# Variants of a minibinder against a DUF7674 protein

The target was a DUF7674 domain-containing protein from Gammaproteobacteria.

Target sequence: MQLQEMYEEFRATFPEITRKADIVHIKLWGELDPSFAYSWFESLANAINHEMSKSSESAQYRPIFEYFRQKYLFENNDIKNCIDVAFVENLFWRVKAEHASPYWALMPDILKQLYIQFHGRSRC

Starting minibinder: VDVPEFARAVRGKALSSYGNASSPEGQEFFREQLRLTDEAEADPDPAAGADALREIMYELFYQMKRYRN

Here is the predicted structure of the unmutated complex.
């Protein structure tokens, strides 16, 4: 699948967090650009970080982490790279450990390993 | 687009990548992106500056895996 197809599929599957990610993205980038969705998945990570800091219920994010696990396992390198450097790398940025811990516990091992490979340690 | 805020984001990504560069070639690539970011932010035409910043960010995303470990 192409990156724009993942962008459109994610938006249709998870409209509530998509709305929040769009606000984050438009504030920085000025517009949505489906033809370069890399930057949007970083905005998605930042939107989720804001939800963690507000103590939002972590269980609702399990399907989102599972979605990215499936894409990482079965999709091409462009998809894998996006999940790695745009989404996972930017998760938990400026999130207190207390707030991050329930989300880290829900993350599939393959996504945890991407985080650890870049940051040199587990989040929690 | 708030050009100073966008430039800060682009610069932050380039600096983080520079700190994780695996080779002198990678360090030079990211250093050049930092220089281009400064030029884009200084552009007297904010729309041209924002366009240039966008292009720098595209290049950073495409090259990060190539030059980082």
């Amino acid at each position: 699948m192409q990156l724009q197809e993942m962008y459109e599929e994610f938006r249709a599957t998870f409209p509530e967090i998509t709305r929040k990610a769009d606000i984050v993205h438009i504030k920085l980038w000025g517009e949505l650009d489906p033809s370069f969705a890399y930057s949007w998945f970083e905005s998605l990570a930042n939107a989720i970080n804001h939800e963690m800091s507000k103590s939002s219920e972590s269980a609702q994010y399990r399907p989102i982490f599972e979605y990215f696990r499936q894409k990482y396992l079965f999709e091409n390198n462009d998809i894998k790279n996006c999940i790695d450097v745009a989404f996972v790398e930017n998760l938990f940025w400026r999130v207190k450990a207390e707030h991050a811990s329930p989300y880290w516990a829900l993350m599939p091992d393959i996504l945890k390993q991407l985080y650890i490979q870049f940051h040199g340690r587990s989040r929690c | 687009v708030d050009v100073p805020e966008f430039a800060r984001a682009v610069r932050g990504k380039a600096l983080s990548s520079y700190g994780n560069a695996s080779s002198p070639e990678g360090q030079e690539f990211f250093r050049e992106q930092l220089r281009l970011t400064d030029e884009a932010e200084a552009d007297p035409d904010p729309a041209a500056g924002a366009d240039a910043l966008r292009e720098i960010m595209y290049e950073l995303f495409y090259q990060m895996k190539r030059y980082r470990n």

However plausible, all structures and binding effects described here were computed rather than measured.

## 1. N20M

The predicted consequence of N20M was roughly preserved binding. Asn20, in the binder's first helix, only grazed target Phe118, whereas methionine rested against the ring. Although a nonpolar side chain suits an aromatic neighbor, it brought no clear advantage here, and the starting design remained the running best.

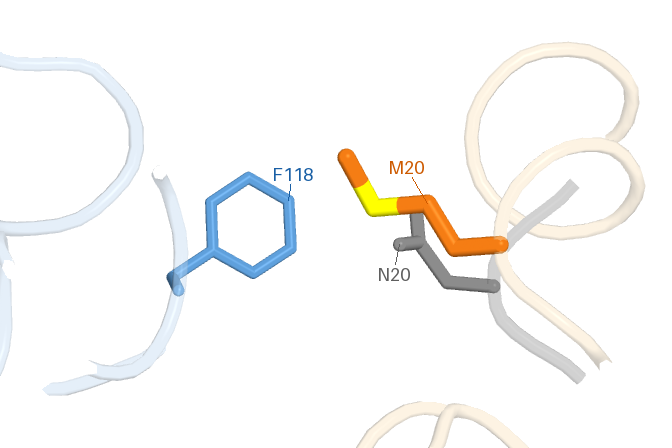
N20M beside target Phe118, with the old side chain in gray, the new one in orange and the target in blue. Throughout, dashed lines are the polar contacts of just the one model drawn; the discussion ignores those that don't recur across predictions.

## 2. V1K

The binder received V1K, and the outcome for predicted binding was a decline. The N-terminal valine had brushed target Leu28, Trp29 and Gly30, so a charge may have been unwelcome beside this largely nonpolar patch. The variant could not be placed reliably on the target, leaving the cause uncertain, and it was set aside.

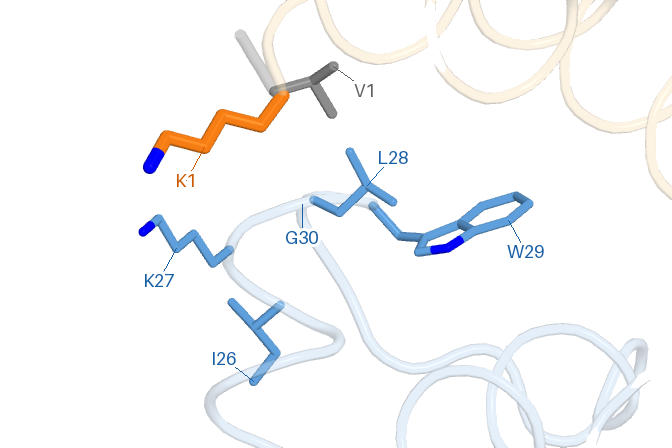
V1K near target Leu28, Trp29 and Gly30.

## 3. F61V

The modelled interface after F61V was far less stable. Phe61, in the binder's third helix, had nestled among target Phe36, Tyr38, Ser39, Glu42 and Ala86. Valine was probably too short to fill that space, although no dependable bound structure emerged to confirm this. Phenylalanine was retained.

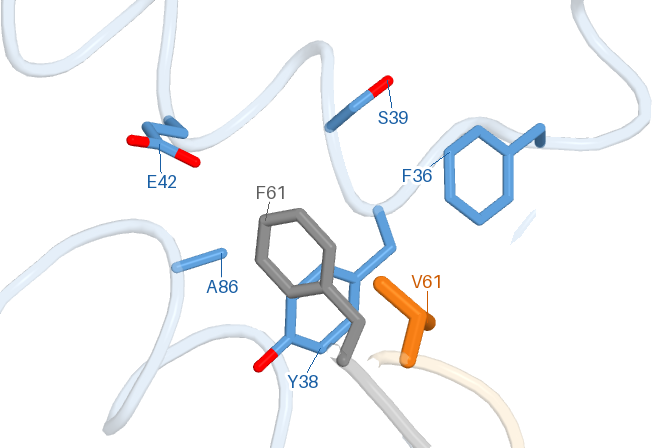
F61V among target Phe36, Tyr38, Ser39, Glu42 and Ala86.

## 4. R68F

After R68F, the computed affinity was lower. Arg68, in the binder's C-terminal tail, had formed a salt bridge with target Glu89 while leaning on target Phe118. Phenylalanine could in principle replace the nonpolar contact but not the charge pairing, which may explain the loss. The variant's position on the target was uncertain, and it was dropped.

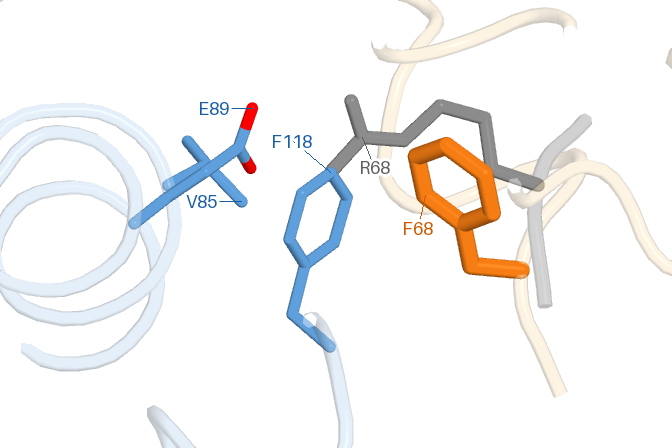
R68F near target Val85, Glu89 and Phe118.

## 5. Y62R

Edited by Y62R, the binder was expected to bind more strongly. Tyr62, in its third helix, had touched target Phe36, whereas arginine lay against target Tyr38, plausibly because its long, cationic side chain suits an aromatic ring.

Nearby, binder Arg54 reached target Phe36, binder Tyr58 exchanged its hydrogen bond to target Asp33 for contact with Tyr38, and binder Phe61 left target Phe36 while gaining a backbone hydrogen bond to Asn81. Binder Met64 lost target Val85. The benefit may therefore have come from the rearrangement as a whole. This variant became the running best.

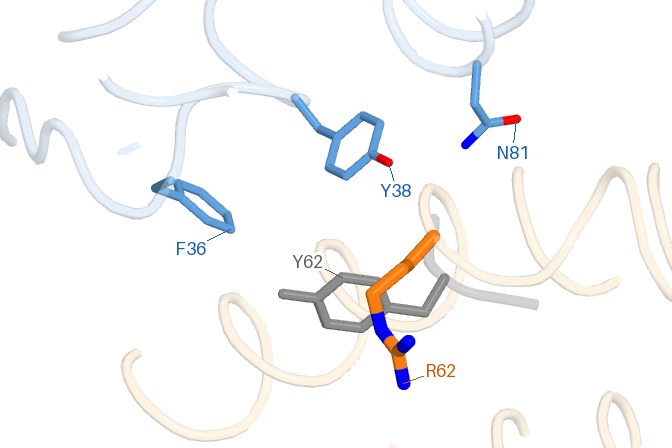
Y62R with target Phe36, Tyr38 and Asn81.

## 6. F61N

When F61N was applied to the new running best, contact with the target was predicted to weaken sharply. The binder's ring had been surrounded by target Tyr38, Ser39, Glu42, Val85 and Ala86. Small, polar asparagine presumably left this site underfilled and was costly to bury. The complex could not be modelled with confidence, and the mutation was discarded.

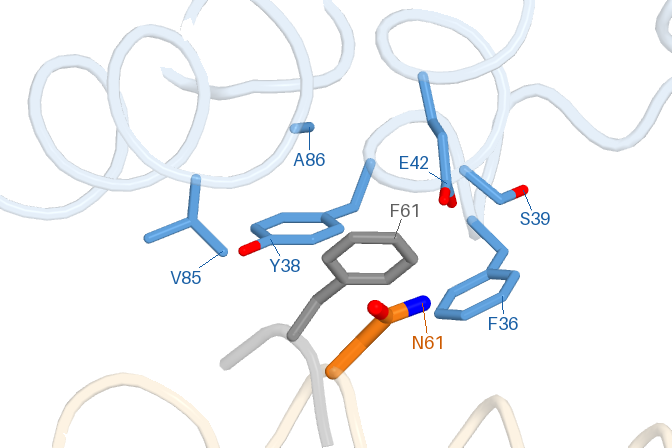
F61N among target Tyr38, Ser39, Glu42, Val85 and Ala86.

## 7. K13H

The consequence of K13H was greatly weakened predicted binding. Lys13, in the binder's first helix, had formed a salt bridge with target Glu42. Histidine still touched and hydrogen-bonded to that glutamate, but it is shorter and mostly uncharged.

The binder also shifted, losing the contacts from its Arg54, Tyr58 and Phe61 to target Phe36, Tyr38 and Asn81, respectively. New packing elsewhere did not compensate, suggesting that the salt bridge helped position the binder. Lysine stayed.

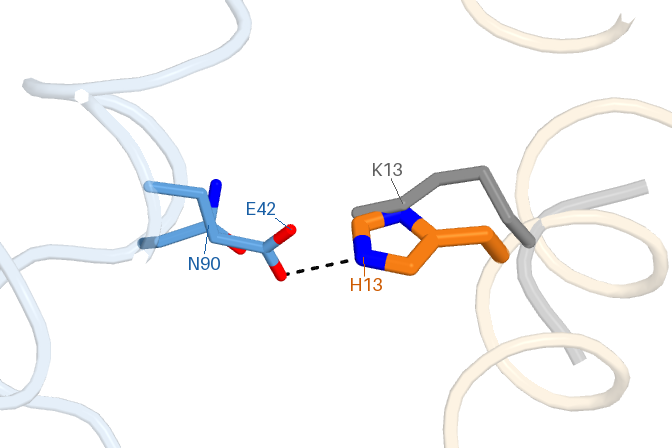
K13H beside target Glu42 and Asn90.

## 8. M57Y

The mutation M57Y was made, and the outcome for computed binding was a steep decline. Met57, in the binder's third helix, had lain against target Trp29 and Phe36. Tyrosine kept both, reached target Ser39, and hydrogen-bonded to that serine and to the target backbone at Phe36, Tyr38 and Ser39.

Binder Met64 regained target Val85, but binder Arg54 lost a salt bridge with target Glu31. That loss, or the cost of burying a bulky ring and its hydroxyl, may have outweighed the new bonds. The variant was not kept.

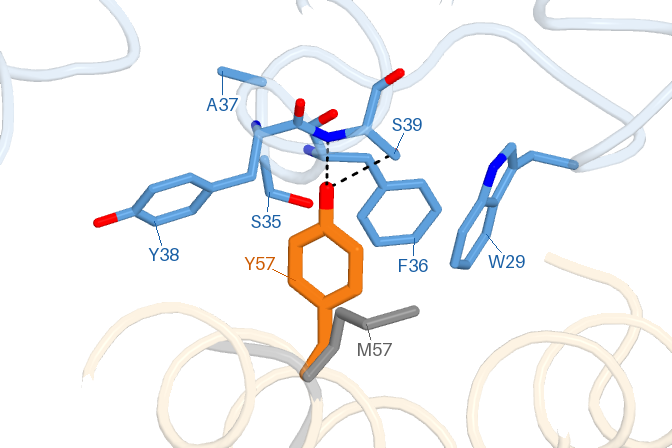
M57Y near target Trp29, Phe36, Tyr38 and Ser39, with the old binder laid onto the new pose.

## 9. F61P

With F61P, the modelled interface was much less stable. Proline removed the ring that had sat among target Tyr38, Ser39, Glu42, Val85 and Ala86, and may also have distorted the binder's helix. No reliable placement was obtained. As with valine and asparagine, a smaller residue apparently could not fill the site, so the running best stood.

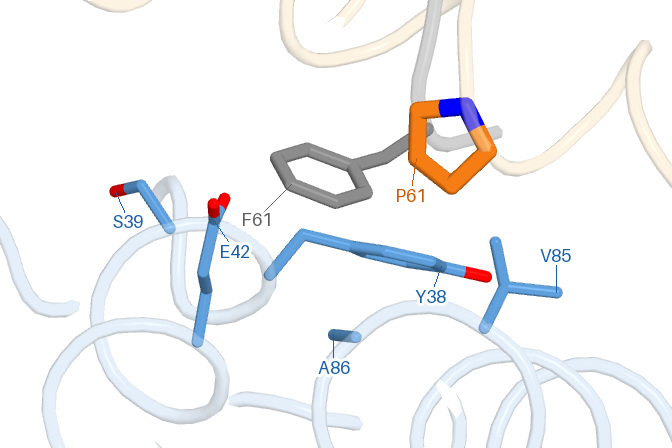
F61P among target Tyr38, Ser39, Glu42, Val85 and Ala86.

## 10. N20M on the Y62R background

After N20M, the predicted affinity was higher. Binder Asn20 had no consistent partner in this background, whereas methionine settled against target Phe118, and binder Met64 recovered its contact with target Val85. The same mutation had been neutral in the starting design, so its value apparently depended on the arrangement that came with Arg62. N20M/Y62R became the running best.

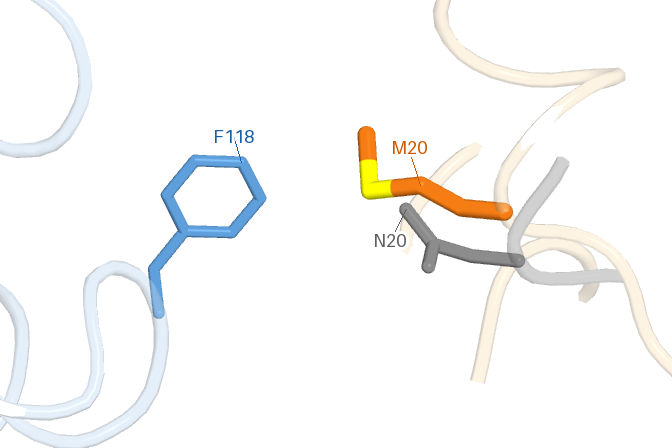
N20M beside target Phe118.

## 11. K65W

Carrying K65W, the binder was expected to bind far less strongly. Lys65, in its third helix, had lain along target Asp84 and Val85 and formed a salt bridge with the aspartate. Tryptophan touched only target Asn81.

Binder Arg54 lost packing against target Glu31 and Phe36, and binder Met57 also left Phe36. Binder Tyr58 gained target Trp29, Asp33 and Phe36, but this seemingly could not offset those losses and the missing charge pair. The mutation was rejected.

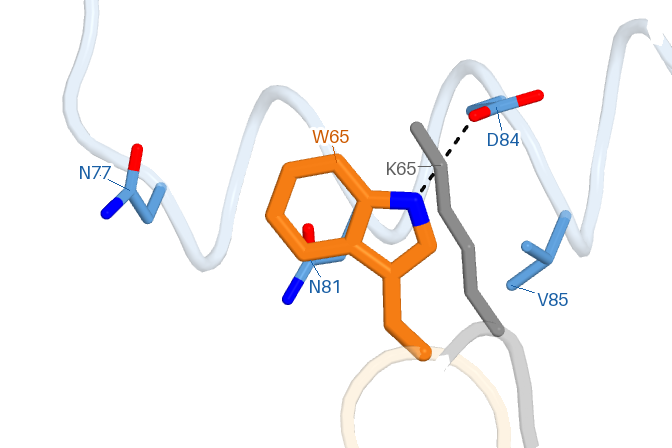
K65W near target Asn81, Asp84 and Val85.

## 12. R54N

When R54N was applied, the hold on the target was predicted to weaken greatly. Arg54, in the binder's third helix, had stretched across target Trp29, Glu31 and Phe36, hydrogen-bonding to the Trp29 backbone and forming a salt bridge with Glu31. Asparagine kept only Phe36, probably for want of both reach and charge. Binder Glu5 and Lys65 also lost target Leu28 and Val85, respectively. Arginine was retained.

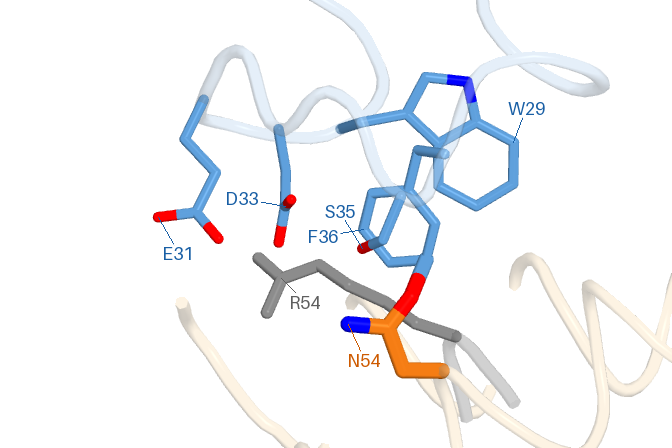
R54N with target Trp29, Glu31 and Phe36.

## 13. K65Y

The computed consequence of K65Y was much weaker binding. Like tryptophan, tyrosine met target Asn81 instead of Asp84 and Val85, and the same changes followed at binder Arg54, Met57 and Tyr58. The agreement suggested that this position needed a flexible cation more than an aromatic surface. The running best was unchanged.

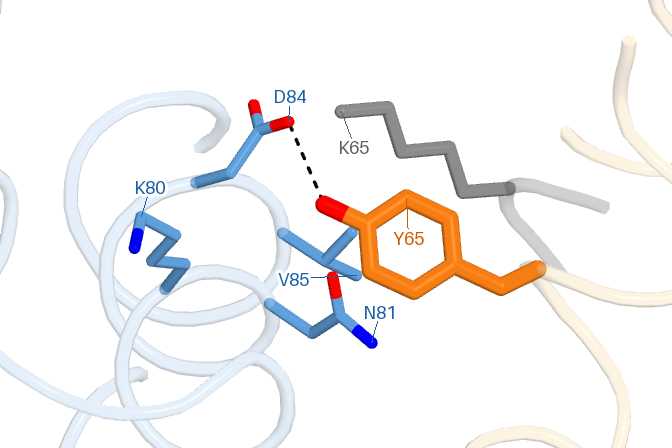
K65Y near target Asn81, Asp84 and Val85.

## 14. F6M

The binder was altered by F6M, and the outcome for predicted binding was a large improvement. In its first helix, both the old and the new side chain rested on target Trp29. With methionine, binder Val10 also reached that tryptophan, and binder Glu55 gained target Phe36 as binder Met57 lost it.

The slimmer, flexible side chain may have allowed a closer fit around Trp29. The contacts only partly explained so large a gain, particularly as binder Asp51 came near the like charge of target Glu31. F6M/N20M/Y62R became the running best.

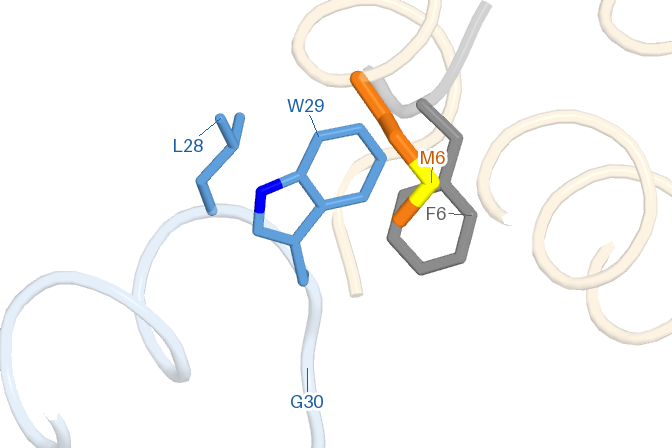
F6M beside target Leu28, Trp29 and Gly30.

## 15. Q63M

The modelled interface after Q63M was about as stable as before. Neither glutamine nor methionine at this position in the binder's third helix made lasting contact with the target, so the added nonpolar surface presumably had nothing to cover. The mutation was not carried forward.

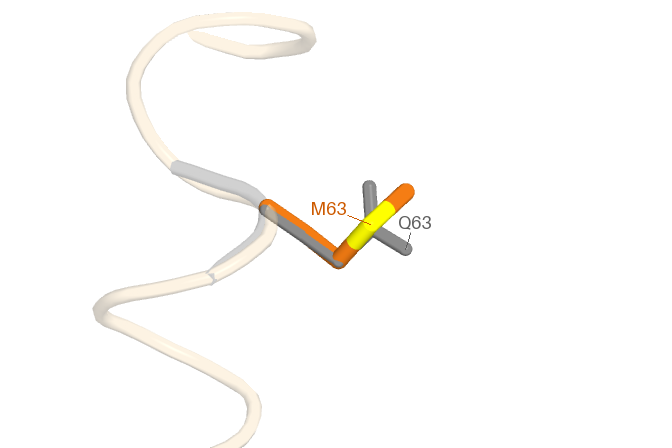
Q63M, with no target residue close enough to be drawn.

## 16. K65R

After K65R, the computed affinity was about the same. Arginine preserved the salt bridge with target Asp84 and the contact with target Val85, although binder Met64 lost its own contact with that valine. Set beside the aromatic replacements, this result pointed to positive charge as the important property at binder position 65. Lysine was kept.

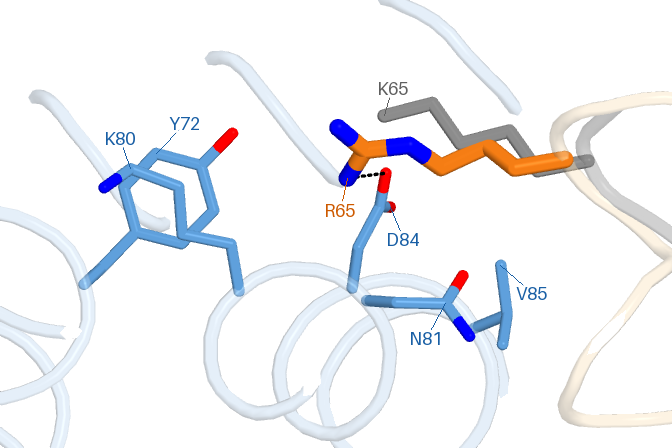
K65R near target Asn81, Asp84 and Val85.

## The final design and the target's preferences

The best design overall was F6M/N20M/Y62R, which had a confidently modelled interface and was predicted to bind far better than the start.

Final minibinder: VDVPEMARAVRGKALSSYGMASSPEGQEFFREQLRLTDEAEADPDPAAGADALREIMYELFRQMKRYRN

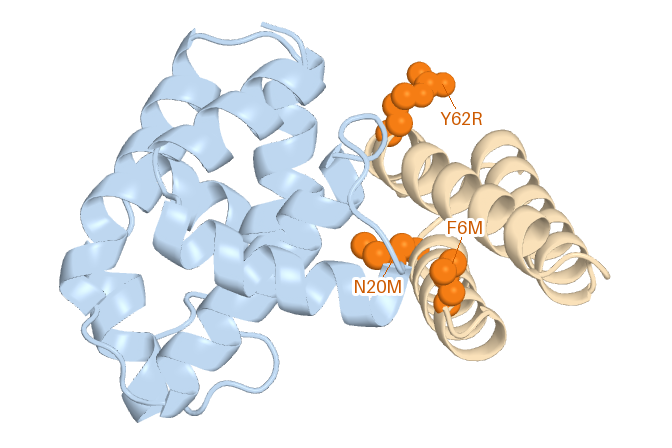
The final complex, with the target in pale blue, the binder in pale orange and the side chains changed by F6M/N20M/Y62R as orange spheres.

The predictions favored a large nonpolar ring at binder position 61, seated among target Tyr38, Glu42, Val85 and Ala86. They preferred flexible methionines at binder positions 6 and 57 against target Trp29 and, once Arg62 was present, at position 20 against target Phe118.

Around these contacts, they favored long, positively charged side chains. Binder Lys13, Arg54, Lys65 and Arg68 paired with target Glu42, Glu31, Asp84 and Glu89, respectively, with arginine about equally acceptable at 65, while binder Arg62 lay against target Tyr38.

The predictions argued against shrinking binder Phe61, trading any of those salt bridges for a neutral side chain, placing lysine at the N-terminus, or introducing tyrosine at position 57, even though it added hydrogen bonds.